The target is a bacterial VRR-NUC domain-containing protein: MAKLHSDLVQKSIKYLNSLPKSNFFPYSPGPYGRRAVSDIVGCYRSRFVAVEIKIGKDTLSSLQKRFIRKAQEADGFGRACWSIEEVRQFVKDINTKLEPTTAFRLST

The starting design is an 83-residue minibinder: LEELMRRLRRARTFEEARSLAQRAIAILVARVPDPEDARMLADLGDHFLNEGLKPSLEAVGAIKGFARVYRGLVEEAERELAQ

Folding the sequences together gives this model.
Amino acid sequence: MAKLHSDLVQKSIKYLNSLPKSNFFPYSPGPYGRRAVSDIVGCYRSRFVAVEIKIGKDTLSSLQKRFIRKAQEADGFGRACWSIEEVRQFVKDINTKLEPTTAFRLST
Amino acid sequence: LEELMRRLRRARTFEEARSLAQRAIAILVARVPDPEDARMLADLGDHFLNEGLKPSLEAVGAIKGFARVYRGLVEEAERELAQ
Repeated sequence: MAKLHSDLVQKSIKYLNSLPKSNFFPYSPGPYGRRAVSDIVGCYRSRFVAVEIKIGKDTLSSLQKRFIRKAQEADGFGRACWSIEEVRQFVKDINTKLEPTTAFRLST
Repeated sequence: LEELMRRLRRARTFEEARSLAQRAIAILVARVPDPEDARMLADLGDHFLNEGLKPSLEAVGAIKGFARVYRGLVEEAERELAQ
């Protein structure tokens, strides 16, 4: 479990840092910090971004849900991801949301 | 705090944004009722602002968002305590 989580965290950081205008790094809150609000934090295209890495049937804690919600309310992004494919989809969704020309078409 | 947040919105350099965010977060963490949550949020703030984040224009934008996350978390915690 810990090895699978750590492997996915490292794989995700490698992918996220391959993106233009990105800087991502792991957050490891020390020996007592089992209740970390996010496993990966950073910036992407001038936005705060947080990624929570989950394995198997793990779910978000109440604190993790709050942190993700506040990131979205602060004009940033946050998501829980169970696979590298979900991390890639998260980036695609961020890119879609940041496309300037699609914003005015939403009024139709 | 309001003046710090307003100055942070207009910050244009990494050093300015980081300095203002550090000051705003210090005020916000001092208001967190649960000491374990306060320590966790202080550790995360220090890690993000001082250890992981590289200077860039993208970082300036992210720092502004990061400070607003803390404000939202602290204000929510304060509302829950008042009940």

The target site has a hydrophobic centre formed by F25, Y27, V37, V41, F48, L63 and F67, with a largely basic rim that includes R34, R35, R66, R69 and K70. The binder covers it with helices 3 and 4 and their connecting loop. All structures and outcomes here are computed, and none has been tested experimentally.

Each variant is built on and compared with the best design so far, called the reference. Edits always name binder residues. Both chains have an F48.

The first variant, H47Q+G65Q, is predicted to be beneficial. On helix 3, Q47 keeps the histidine's contact with target Y27, gives up F25, and hydrogen bonds to the backbone of S28 instead of P26. On helix 4, Q65 reaches where glycine could not, lying against target R47 and hydrogen bonding to the backbone of target F48 and D75. Glutamine's amide plausibly suits these exposed backbone groups, though neither edit can be credited alone. Both enter the reference.

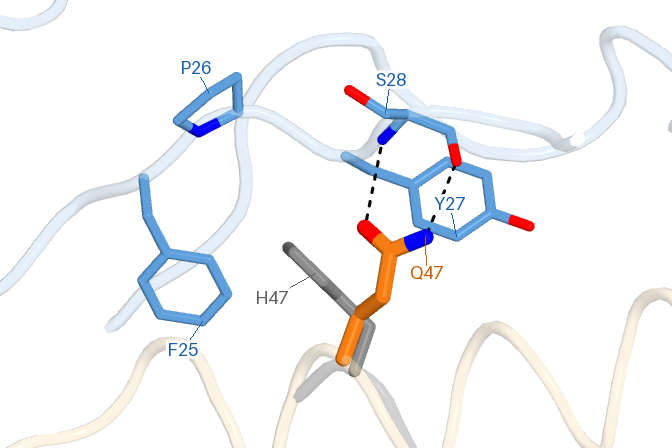
H47Q is shown with the old side chain in gray, the new one in orange, and target F25, P26, Y27 and S28 in blue. The close-ups each come from a single predicted structure, whose polar contacts are dashed; the description keeps to bonds found in a majority of the models.

With L73I, the modelled interface improves. This helix 4 position touches target R66, F67 and K70 before and after, so the β-branched side chain may simply fit the same surface better. Helix 3 also gains contacts, including binder L41 with target V37 and binder D43 with target Y27. The edit is carried forward.

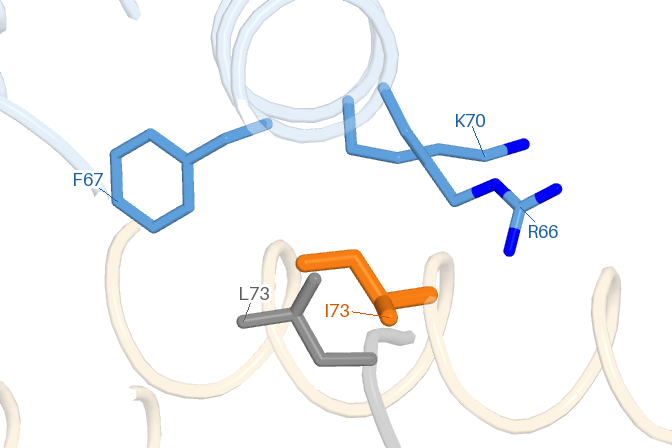
L73I is shown beside target R66, F67 and K70.

Q65H is predicted to be strongly deleterious. The glutamine rests on target R47 and A74 and bonds to the target backbone, whereas the histidine variant cannot be placed reliably. A rigid ring may not fit where a flexible chain does. The reference keeps Q65.

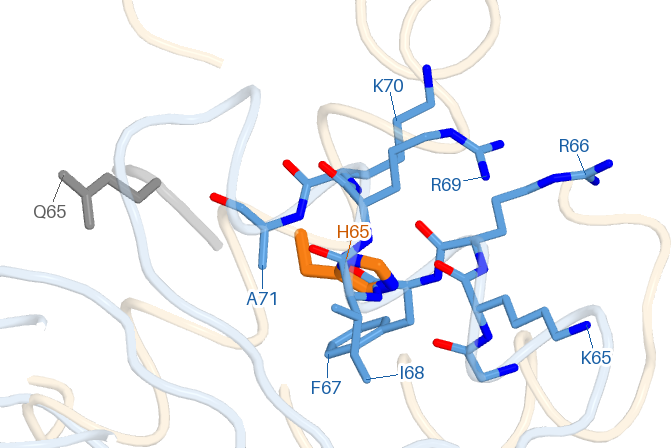
Q65H is overlaid on the reference pose near target R66, F67, K70 and A71.

For F48L+A59F, predicted binding is much weaker. Binder F48, on helix 3, spans target F25, V41, G42 and F48, while leucine reaches only the phenylalanines. The new F59 on helix 4 meets target N23 and C43, but binder D43 loses its hold on target Y27. An underfilled hydrophobic centre is one plausible cause, and both edits are dropped.

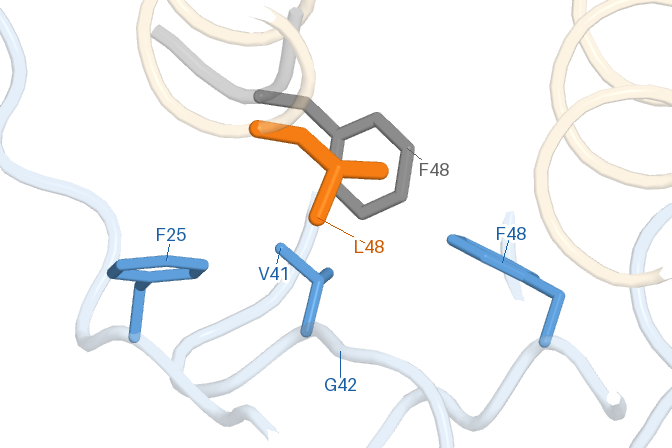
F48L is shown among target F25, V41, G42 and F48.

The modelled interface deteriorates sharply with L44V+E76S. On helix 3, the shorter V44 retains target Y27 and V37 but loses V41 and F67. On helix 4, serine gives up the salt bridges that E76 makes with target R66, R69 and K70. Either the lost packing or the lost charge pairing could be responsible. The reference stands.

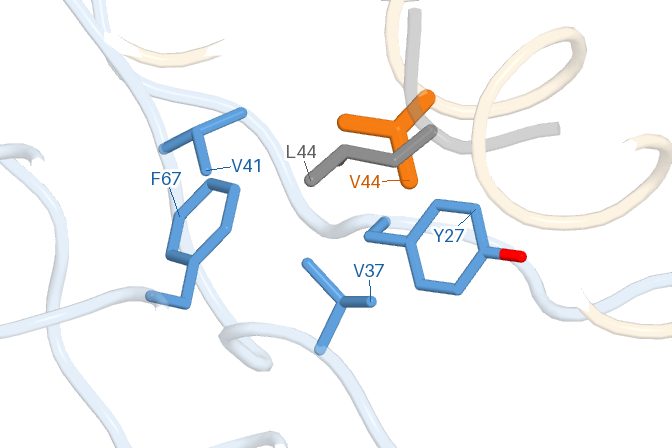
L44V is shown with target Y27, V37, V41 and F67.

F48Y+A77F is predicted to be neutral. Tyrosine preserves the phenylalanine's contacts and adds a hydrogen bond to the backbone of target G42. F77 extends from helix 4 onto target L63 and R66, where alanine only grazed R66. Losses elsewhere, including the bond from binder D43 to target Y27, may offset these gains. Neither edit is kept.

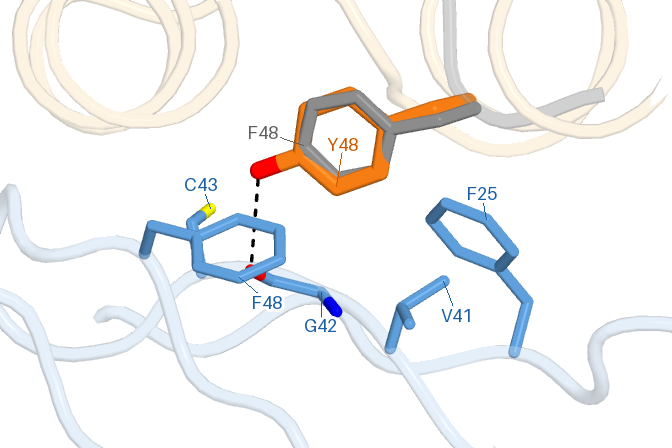
F48Y is shown with target F25, V41, G42, C43 and F48.

K54D leaves predicted binding essentially unchanged. Either loop residue touches target N23 and hydrogen bonds to it through the binder's backbone, which probably explains why reversing the side chain's charge matters so little. K54 stays.

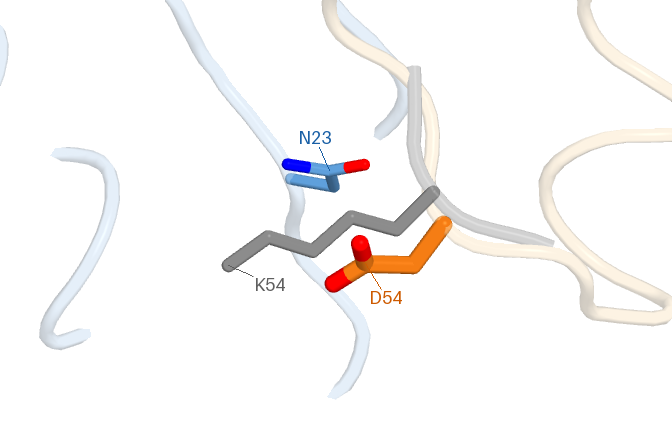
K54D is shown next to target N23.

L53F+E58A is predicted to be severely damaging. In the reference, loop residue L53 leans on target F25, while E58 on helix 4 lies against target R45 and S46 and forms a salt bridge with K21. The variant has no dependable pose, so crowding by the ring cannot be distinguished from loss of the acid. It is discarded.

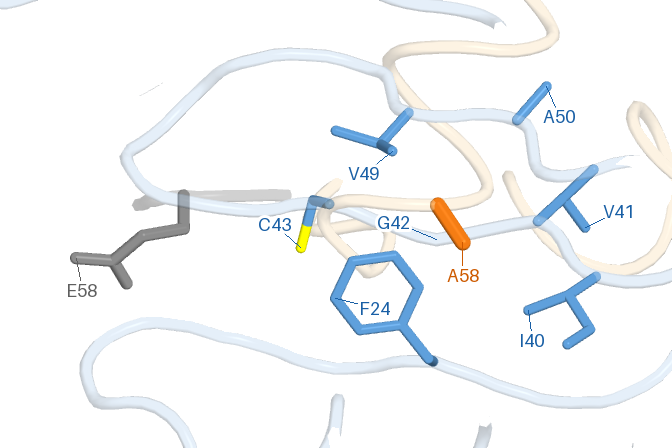
E58A is overlaid on the reference pose near target F24, V41, G42 and C43.

E36R is predicted to be tolerated, with no real gain. This helix 3 residue exchanges a salt bridge with target R34 for a positive charge close to both R34 and R35. The expected repulsion may be softened by solvent, or balanced by new packing between binder M40 and target L63. The reference retains E36.

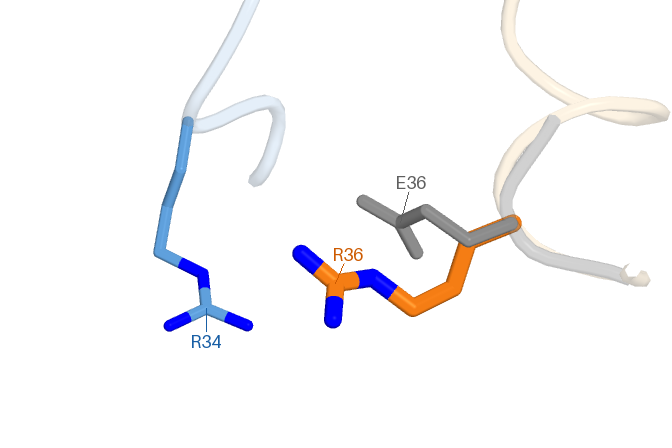
E36R is shown beside target R34.

With M40T+E80Q, the modelled interface holds steady. M40 on helix 3 only brushes the target, whereas threonine settles against target V37 and L63. Meanwhile, Q80 on helix 4 loses the glutamate's salt bridge to target R66. The effects may cancel or may both be small, and the pair is not adopted.

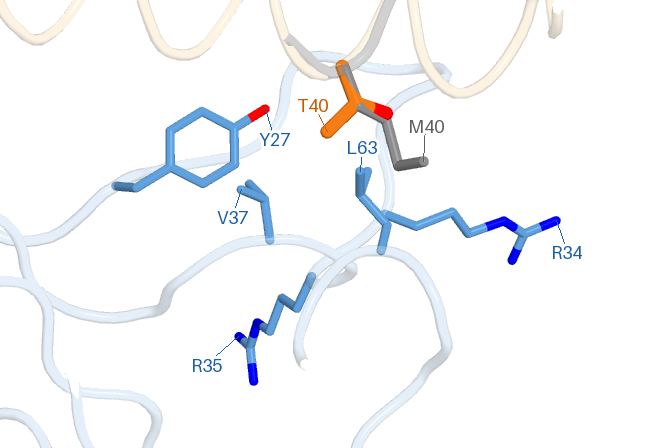
M40T is shown with target Y27, R34, R35, V37 and L63.

Predicted binding is far weaker for L44M+L53Y. Methionine keeps target Y27, V37 and V41 but, like valine, loses F67. Y53 leaves target F25 for G42 and C43, hydrogen bonding to the G42 backbone. The new bond apparently cannot make up for contacts lost with the target's aromatic rings and elsewhere along helix 3. Both leucines remain.

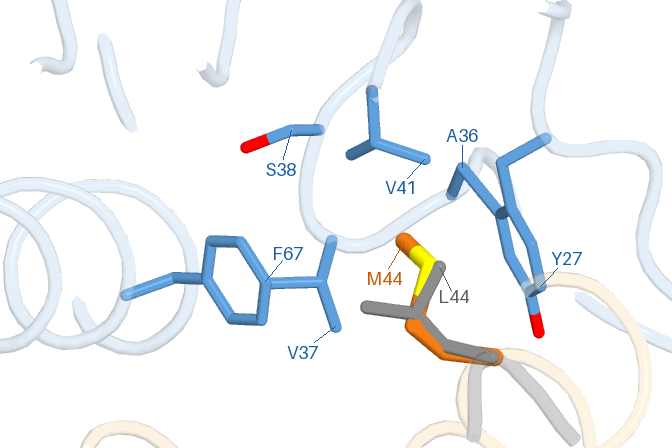
L44M is shown among target Y27, V37, V41 and F67.

M40E+D43S is predicted to be advantageous. Unlike the loosely placed methionine, E40 lies against target Y27 and hydrogen bonds to it through both side chain and backbone. One helical turn away, S43 preserves the aspartate's packing and hydrogen bond with that tyrosine. Serine may also spare E40 a neighbouring negative charge, so the edits could be cooperating. This variant becomes the reference.

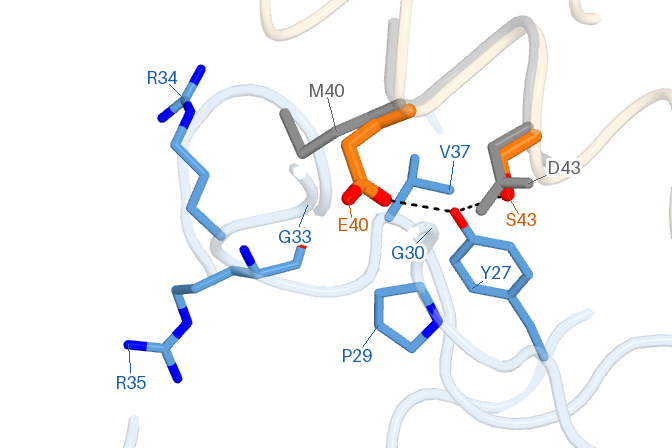
M40E+D43S is shown with target Y27, P29, R34, R35 and V37.

Q65L+F66I is predicted to be neutral. L65 cannot make the glutamine's hydrogen bonds, but it stays on target R47 and packs against target F48, which binder position 66 also continues to touch. Hydrophobic contact may therefore substitute for polar contact here, suggesting that histidine's difficulty is more than lost hydrogen bonds. The reference is unchanged.

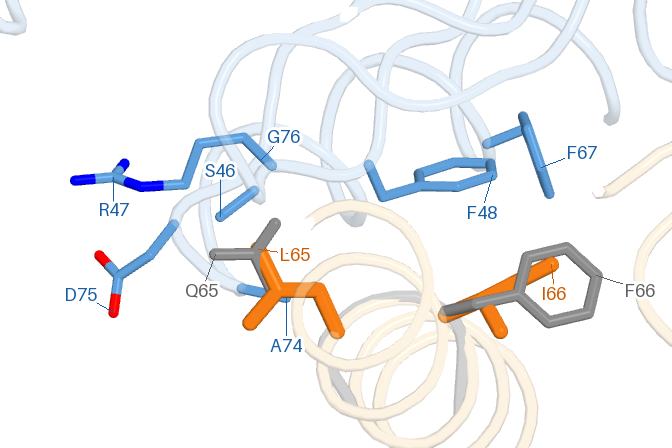
Q65L+F66I is shown near target R47, F48, A74 and D75.

L44W+Q47V makes the modelled interface deteriorate markedly. Despite its size, tryptophan loses target V41, and V47 gives up both packing and hydrogen bonding with target S28. Binder E40 also loses its bonds to target Y27, hinting that the bulky ring displaces helix 3. Neither edit is retained.

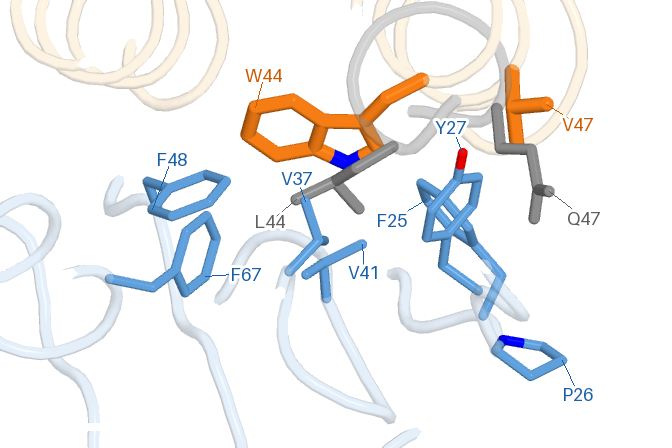
L44W+Q47V is shown with target F25, Y27, V37, V41 and F67.

E58L+R68V is predicted to be highly deleterious. Both edits replace long, charged helix 4 side chains with hydrophobic ones. In the reference, E58 contacts target K21, R45 and S46, while R68 bonds to the backbone of target A74 and pairs with D75. These polar surroundings probably favor the original residues, but the variant gives no trustworthy pose to inspect and is set aside.

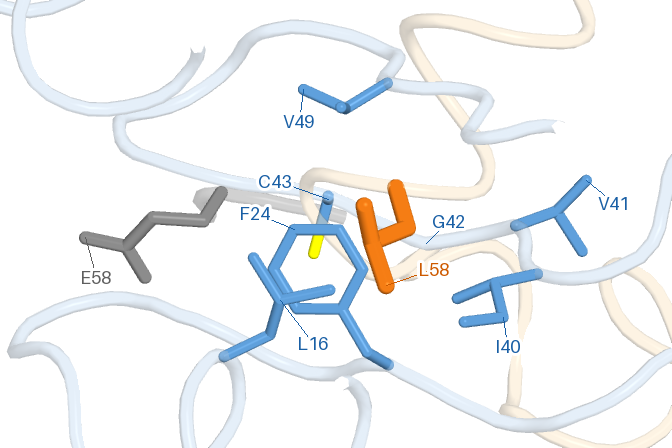
E58L is overlaid on the reference pose near target L16, F24, V41 and C43.

With E40R+E76D, predicted binding is much weaker. The edits alter both the glutamate bonded to target Y27 and the one paired with target R66, R69 and K70, and no reliable bound arrangement emerges. Arginine may be unwelcome near the basic rim, and aspartate may be too short despite keeping the charge. Both glutamates stay.

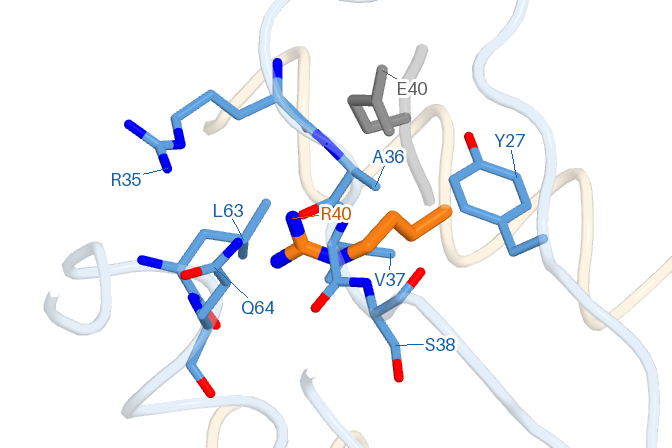
E40R is overlaid on the reference pose near target Y27, R35, V37 and L63.

F48Y+G72Q is predicted to be very damaging. Y48 again keeps its packing and bonds to the backbone of target G42, while Q72 on helix 4 rests against target K70, which glycine scarcely reaches. The contacts do not explain this outcome. The variant is dropped.

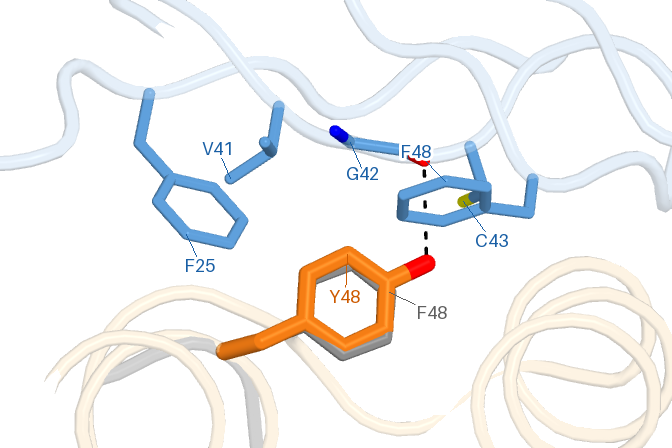
F48Y is shown against target F25, V41, G42, C43 and F48.

The modelled interface deteriorates greatly with E40Q+F48Y. Neither new residue maintains contact with the target, and binder S43 also lets go of target Y27. Removing the E40 charge may unsettle that region, but the tyrosine could contribute too, since its only neutral result comes with another partner edit and an earlier reference. Neither edit is adopted.

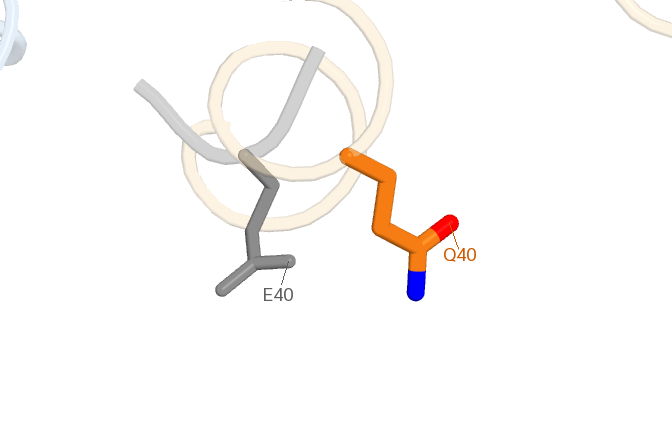
E40Q is shown with the old binder overlaid on the new pose and no target residue near enough to draw.

The best design carries M40E+D43S+H47Q+G65Q+L73I. Its interface is confidently modelled, and its predicted binding is much stronger than that of the starting design.

Its sequence is: LEELMRRLRRARTFEEARSLAQRAIAILVARVPDPEDARELASLGDQFLNEGLKPSLEAVGAIKQFARVYRGIVEEAERELAQ

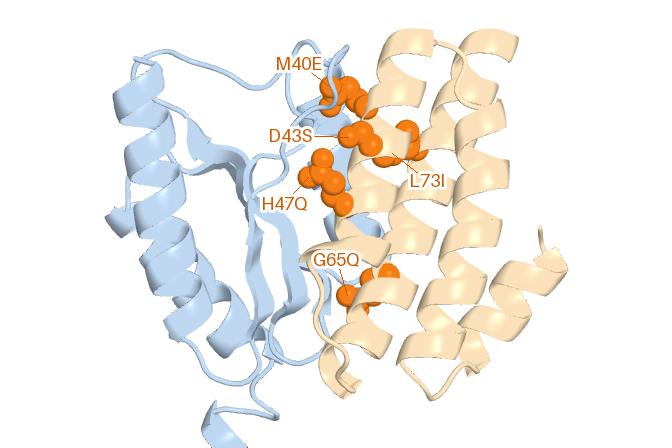
The final complex is shown with the target in pale blue, the binder in pale orange, and side chains that differ from the start as orange spheres.

For this target, the predictions favor a closely fitted hydrophobic centre: binder L44 reaching target V41 and F67, binder F48 spanning target F25, V41 and F48, binder L53 on target F25, and binder I73 against target F67 and K70. Shape appears to matter more than bulk, since every variant replacing L44 fares much worse, whether the replacement is smaller, similar or larger.

Around that centre, they favor hydrogen bonding from binder E40, S43 and Q47 to target Y27 and S28, and a flexible, non-aromatic side chain such as glutamine at binder position 65. At the rim, they favor keeping the long, charged binder residues E58, R68 and E76 opposite complementary target charges, while binder positions 36 and 54 tolerate charge reversal.

The predictions argue against histidine at binder position 65, shortening E76, and trading away central packing for an extra hydrogen bond. Tyrosine at binder position 48 brings no predicted gain in any pairing tried. Only L73I, Q65H, K54D and E36R are tested alone, so the other preferences are inferences from paired edits.